Mutating a minibinder against a methyltransferase FkbM domain-containing protein

The target is a methyltransferase FkbM domain-containing protein.

Target sequence: MGLDFFSKVRIFARSWNILKNWYVYPLVYFNLTKKSHVIFETKSGIKLKIRTRTTDLMALTNVWLTREYLDDDFNIEADDVVLDIGGHIGLFALFASQFCKKGKIFCFEPVKENYNILLENLELNAVKNIVPFNLAVYDDSKKVKMYLNDDDAGHSVMLPSSKSIQADSISLKKIFDDNKIEQCDFAKIDCEGSEYSIIDALPPEYLKRINKMAIEYHFADSKPELANNLISKIENAGFHVRKKSHYNDMGFLYARR

Starting binder: MKKRYVFIVRDKDGKPVFSPSVELTEEEYKLIKAFLDLKMENAPPEIRKKYGLLFKEEGEKDN

Modelled complex:
Amino acid sequence: MGLDFFSKVRIFARSWNILKNWYVYPLVYFNLTKKSHVIFETKSGIKLKIRTRTTDLMALTNVWLTREYLDDDFNIEADDVVLDIGGHIGLFALFASQFCKKGKIFCFEPVKENYNILLENLELNAVKNIVPFNLAVYDDSKKVKMYLNDDDAGHSVMLPSSKSIQADSISLKKIFDDNKIEQCDFAKIDCEGSEYSIIDALPPEYLKRINKMAIEYHFADSKPELANNLISKIENAGFHVRKKSHYNDMGFLYARR
Amino acid sequence: MKKRYVFIVRDKDGKPVFSPSVELTEEEYKLIKAFLDLKMENAPPEIRKKYGLLFKEEGEKDN
Repeated sequence: MGLDFFSKVRIFARSWNILKNWYVYPLVYFNLTKKSHVIFETKSGIKLKIRTRTTDLMALTNVWLTREYLDDDFNIEADDVVLDIGGHIGLFALFASQFCKKGKIFCFEPVKENYNILLENLELNAVKNIVPFNLAVYDDSKKVKMYLNDDDAGHSVMLPSSKSIQADSISLKKIFDDNKIEQCDFAKIDCEGSEYSIIDALPPEYLKRINKMAIEYHFADSKPELANNLISKIENAGFHVRKKSHYNDMGFLYARR
Repeated sequence: MKKRYVFIVRDKDGKPVFSPSVELTEEEYKLIKAFLDLKMENAPPEIRKKYGLLFKEEGEKDN
């Protein structure tokens, strides 16, 4: 999200061609509506329910307007198997579902409040190719403590705060095994710091069964060795890695074979 | 300082279809106005005269 005037206008302008009700976008952005929820409808007919006065609009912007999880050469094909790790309220899963109509999206969101909106979003669109799970993706732990942030998108197992909940967890290896995934064509990983533990715990033979990854990584400035180790592991598994510029101790990388 | 505005969207026949009352700072107003003006600049000429996005202080009469 750009901070200067012209960058904001350019991002807002993307809504004209993507959203039927684009004129609602600035009202949510500036907190000018009393509604607790709004539903955007895309020009393609997909309905996106979001909470006002939260970071949900930022998530909509990043997924649907700026498409931050896709690199220039990333395509989602009709038969693709997609892992959506950190599914939030389902915005990426819905975005991907348009393309992998013959494939499947396995979507994991640990925070119940987010997961409930995710289920509402799936129901609003009568989607059949998304399989949702109210689980944290982590290492082999069965329970994890999630620290809640004041914004709804920033919940983490890695950053302590004064509020917490318990969540059931599943390893990436077990996701592959339980869902009989022989090949994952695209994995989105956005887990507020857990990305390092998730990849570290994955046996190399499973990592070889992933074609493409988009990872939002954390502690980019405060603990840069974590990202360096992650990139090394991914490159040793045969991926070519491209990094985007990072902001606010976070970065993005794209990995493909 | 905030001022109160009516943010009006009209259809092709000039009928309002979205008209919330909002309070905007000067910075918010400038950004929203630039966004809406640019949208209308790209619209076909016949639409620019019939479709309207306008801000006005509450209590001002519509033209």

Nothing here is measured: all structures and effects on binding are computed predictions.

Trial 1 makes L38F in the binder's first helix, where leucine rests against target W16. Compared with the parent (the best design so far, here the starting binder), the predicted outcome is a large loss. The variant cannot be placed reliably on the target, perhaps because a rigid ring does not fit the leucine's space.

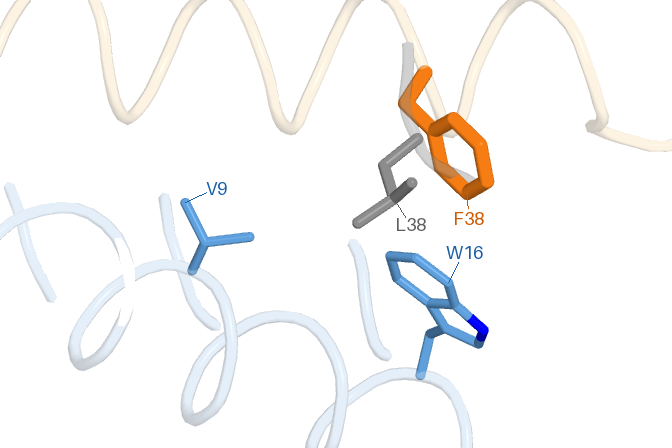
L38F near target V9 and W16, with the old side chain gray, the new one orange and target residues blue. Each close-up shows one of several predicted models, with close polar atoms joined by dashes; the description keeps to bonds found in a majority of the models.

Trial 2 makes L31R in the same helix, where leucine touches target F5, K8, V9, F12 and F30. The mutation is predicted to weaken affinity greatly. No dependable binding arrangement emerges. A positive charge probably sits badly in this mostly hydrophobic patch, beside a lysine.

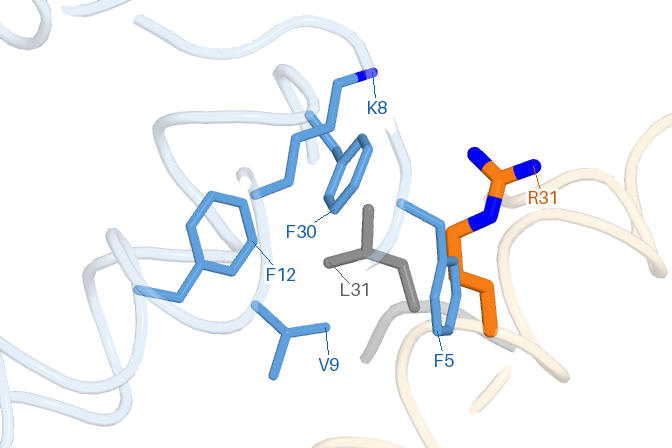
L31R laid onto the parent's pose, with target F5, K8, V9, F12 and F30.

Trial 3, L31P, replaces the same leucine on the same patch. Predicted affinity turns out far lower, and the binder's placement is again uncertain. Proline lacks the backbone NH that a helix uses for hydrogen bonding, and both replacements may suffer from losing leucine's hydrophobic fit.

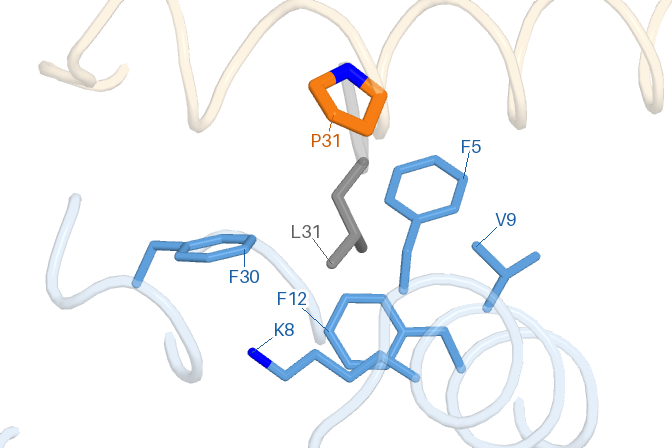
L31P laid onto the parent's pose, with target F5, K8, V9, F12 and F30.

Trial 4 makes E28Y, early in the first helix, where glutamate lies against target F30. The computed change in binding is a large decrease. Although tyrosine might seem a natural partner for phenylalanine, no trustworthy complex results, leaving the cause open.

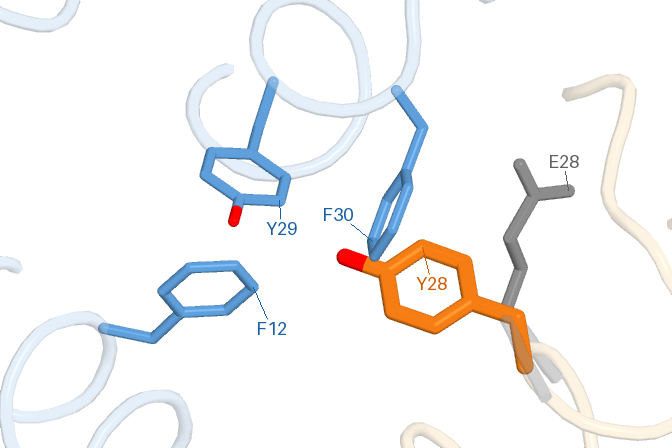
E28Y laid onto the parent's pose, with target F12, Y29 and F30.

Trial 5 makes K39Y, further along that helix, where lysine contacts target W16 and W22. This variant's predicted affinity rises above the parent's, and K39Y is carried forward. Tyrosine keeps both tryptophan contacts, adds target F12, and hydrogen bonds to target S15 and W16. A ring with a polar tip likely suits this aromatic cluster. The whole binder also shifts: among other changes, its F35 gains target F5 and K8, its F7 trades target Y23 for L32, and its E28 leaves target F30.

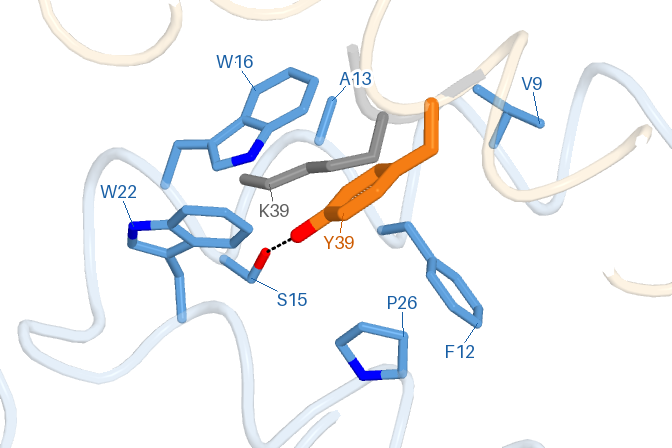
K39Y with the old binder laid onto the new pose, near target F12, S15, W16 and W22.

Trial 6 makes I32F in the first helix, where isoleucine now touches target F30 and L32. Against the new parent, the predicted outcome is a loss. Phenylalanine keeps both partners, but binder F7 and F55 lose target L32, suggesting that the added bulk displaces neighboring contacts.

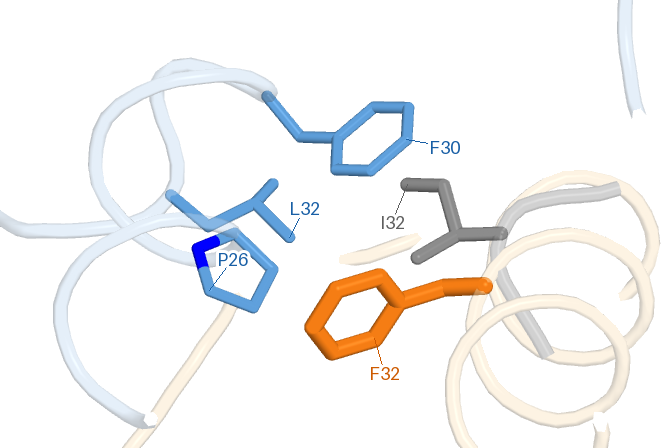
I32F with target P26, F30 and L32.

Trial 7, Y39I, replaces the helix tyrosine that lies against target F12, W16 and W22 and hydrogen bonds to target S15 and W16. This is expected to weaken affinity sharply. The variant finds no convincing placement. Isoleucine, short and branched, plausibly lacks the reach and polar end that tyrosine and lysine share.

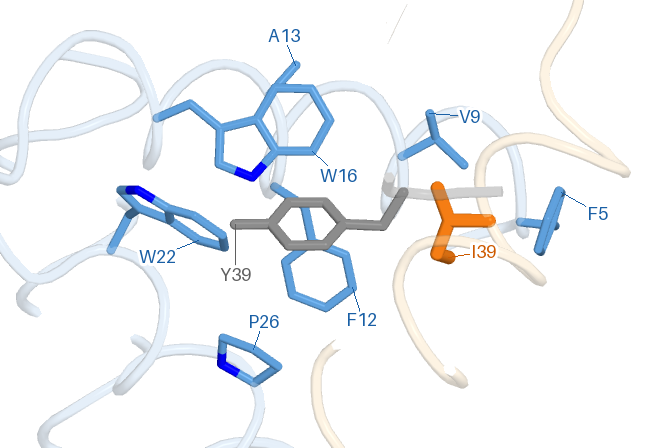
Y39I with target residues including F12, W16, W22 and P26.

Trial 8 makes F7M in the binder's first strand, where phenylalanine meets target L27 and L32. Modelled affinity turns out about unchanged, and the parent is kept. Methionine only grazes target Y23, L27 and L32, so close packing by a ring seems dispensable here.

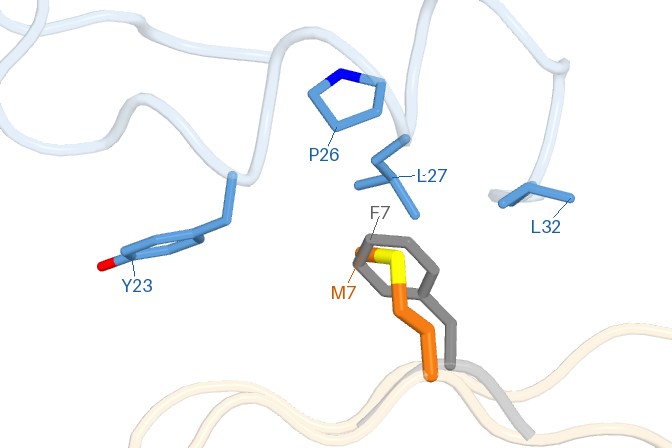
F7M with target Y23, P26, L27 and L32.

Trial 9 makes P44E in the loop between the binder's helices, where proline leans on target W16. The predicted change in binding is a steep decrease, with no reliable bound structure. Glutamate may loosen the loop while offering a charge to a largely nonpolar ring.

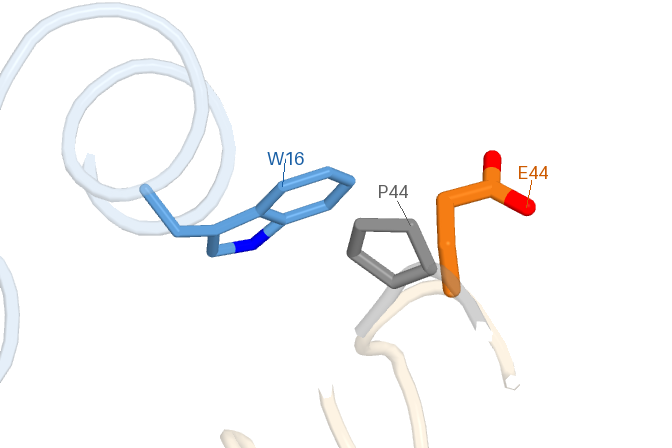
P44E with target W16.

Trial 10 makes I47M in the binder's second helix, where isoleucine touches target W16 and W22. The variant's computed affinity falls far below the parent's. Methionine keeps both contacts, and binder V17, F18 and P20 gain target Y23, V24 and T33, respectively. However, binder F35 loses target F5, K8 and V9, so the longer side chain may tilt this binder away from that patch.

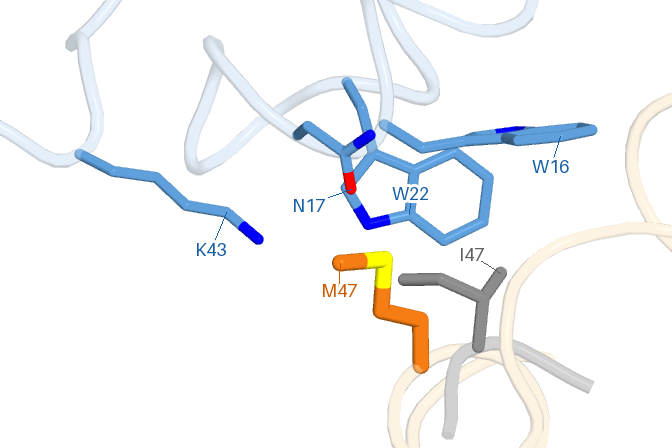
I47M with target W16, N17, W22 and K43.

Trial 11 makes F18D in a binder loop, where phenylalanine rests on target Y23 and L27. Relative to the parent, the predicted outcome is a gain, so the parent becomes K39Y+F18D. Aspartate retains only target L27, while binder V17 takes up target Y23. That handover may offset the missing ring, but the contacts do not clearly explain the improvement.

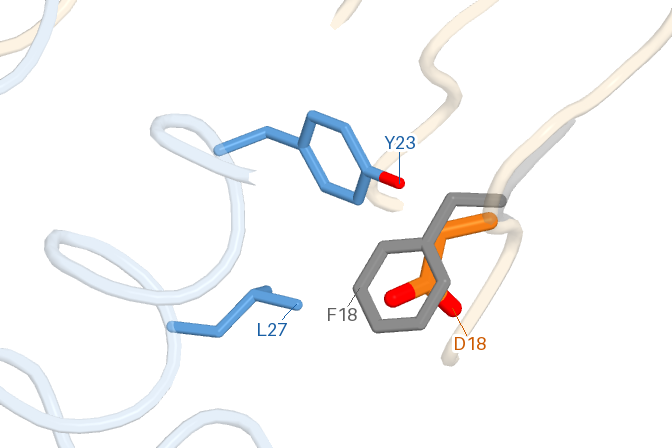
F18D with target Y23 and L27.

Trial 12 makes F35Y in the first helix, where phenylalanine nestles among target F5, K8, V9, F12 and F30. The mutation is predicted to weaken affinity severely. Tyrosine keeps only target F5 and F30. Its hydroxyl is the sole chemical difference, and this greasy site probably offers it neither room nor a hydrogen bonding partner.

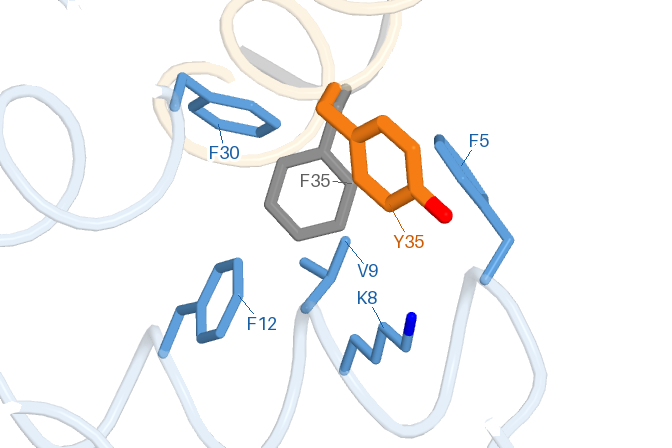
F35Y with target F5, K8, V9, F12 and F30.

Trial 13 makes Y51S in the loop after the second helix, where tyrosine contacts target W22. Predicted affinity comes out lower. Serine scarcely reaches the tryptophan; elsewhere, binder L53 gains target P26 and binder P20 loses target L27. The missing aromatic surface is the likely cost.

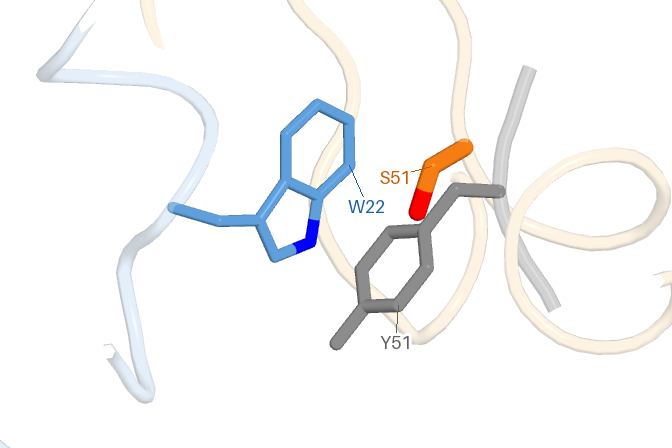
Y51S with target W22.

Trial 14 makes V22L in the binder's second strand, where valine touches target L32. The modelled change in binding is a large decrease. Leucine keeps that contact, but binder F55 loses its own with target L32. Crowding, or valine's greater preference for strands, may contribute, though so small a contact change hardly explains the drop.

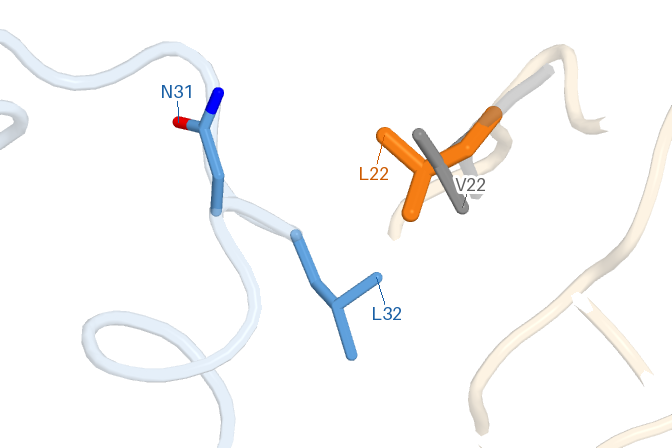
V22L with target N31 and L32.

Trial 15, P44W, returns to the loop proline that leans on target W16. This variant's expected affinity is far below the parent's, and its position on the target is unresolved. Since both an acid and a large aromatic fare badly, proline's compact shape and backbone constraint probably matter.

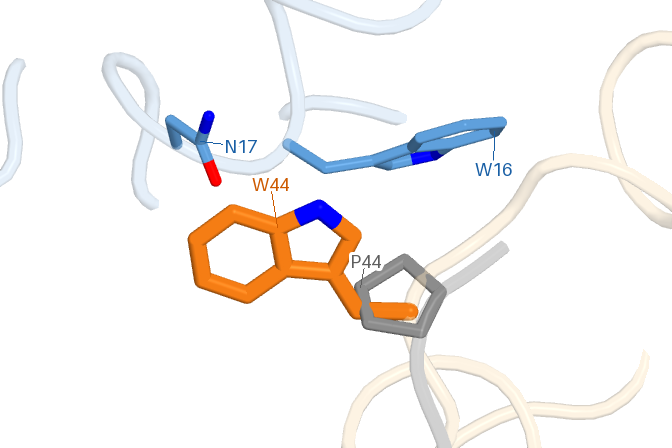
P44W with target W16 and N17.

Trial 16 makes I47M on the parent that now carries F18D, where the second-helix isoleucine still touches target W16 and W22. Against this parent, the predicted outcome is a gain, and I47M is kept. Methionine holds both tryptophans, reaches target K43 and forms a backbone hydrogen bond with target W22. Binder D18 gains a salt bridge with target K35, binder P20 meets target T33, and binder Y39 hydrogen bonds to the backbone of target W22. Some contacts lapse, including binder F35 with target K8. Only F18D distinguishes this variant from trial 10's, so aspartate may stabilize a placement that methionine encourages.

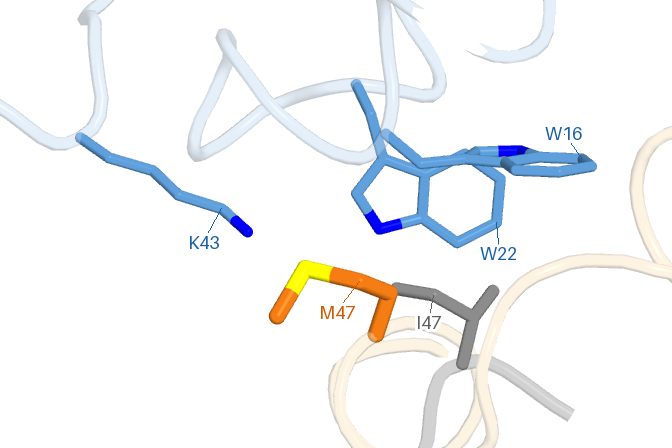
I47M with target W16, W22 and K43.

The best design overall is F18D+K39Y+I47M, predicted to bind far better than the starting binder, with a confidently modelled interface.

Final binder: MKKRYVFIVRDKDGKPVDSPSVELTEEEYKLIKAFLDLYMENAPPEMRKKYGLLFKEEGEKDN

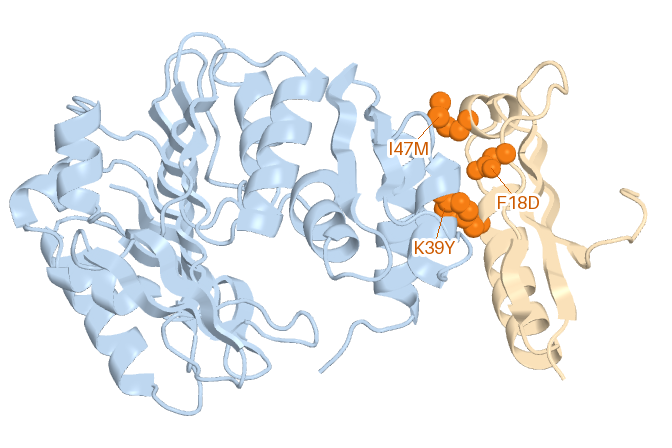
The final complex, with the target pale blue, the binder pale orange and the side chains changed by F18D+K39Y+I47M as orange spheres.

The predictions favor a binder that covers the target's aromatic and aliphatic surface, especially F12, W16, W22, F30 and L32, with closely fitted side chains. Around the target tryptophans, they favor tyrosine at binder position 39 for packing and hydrogen bonding, proline at 44 and tyrosine at 51. Methionine at 47 is favored only alongside aspartate at 18, which can then pair with target K35. Toward target F12, F30 and L32, they favor keeping binder F35, I32 and V22, while binder position 7 accepts either phenylalanine or methionine.

The predictions disfavor extra bulk at binder positions 22 and 32, a hydroxyl on the ring at 35, short side chains at 39 and 51, and charge or bulk at 44. They also argue against E28Y, L31R, L31P and L38F, though these are tried only on the starting binder, before its pose shifts. As I47M shows, a mutation's predicted effect can reverse when the parent changes.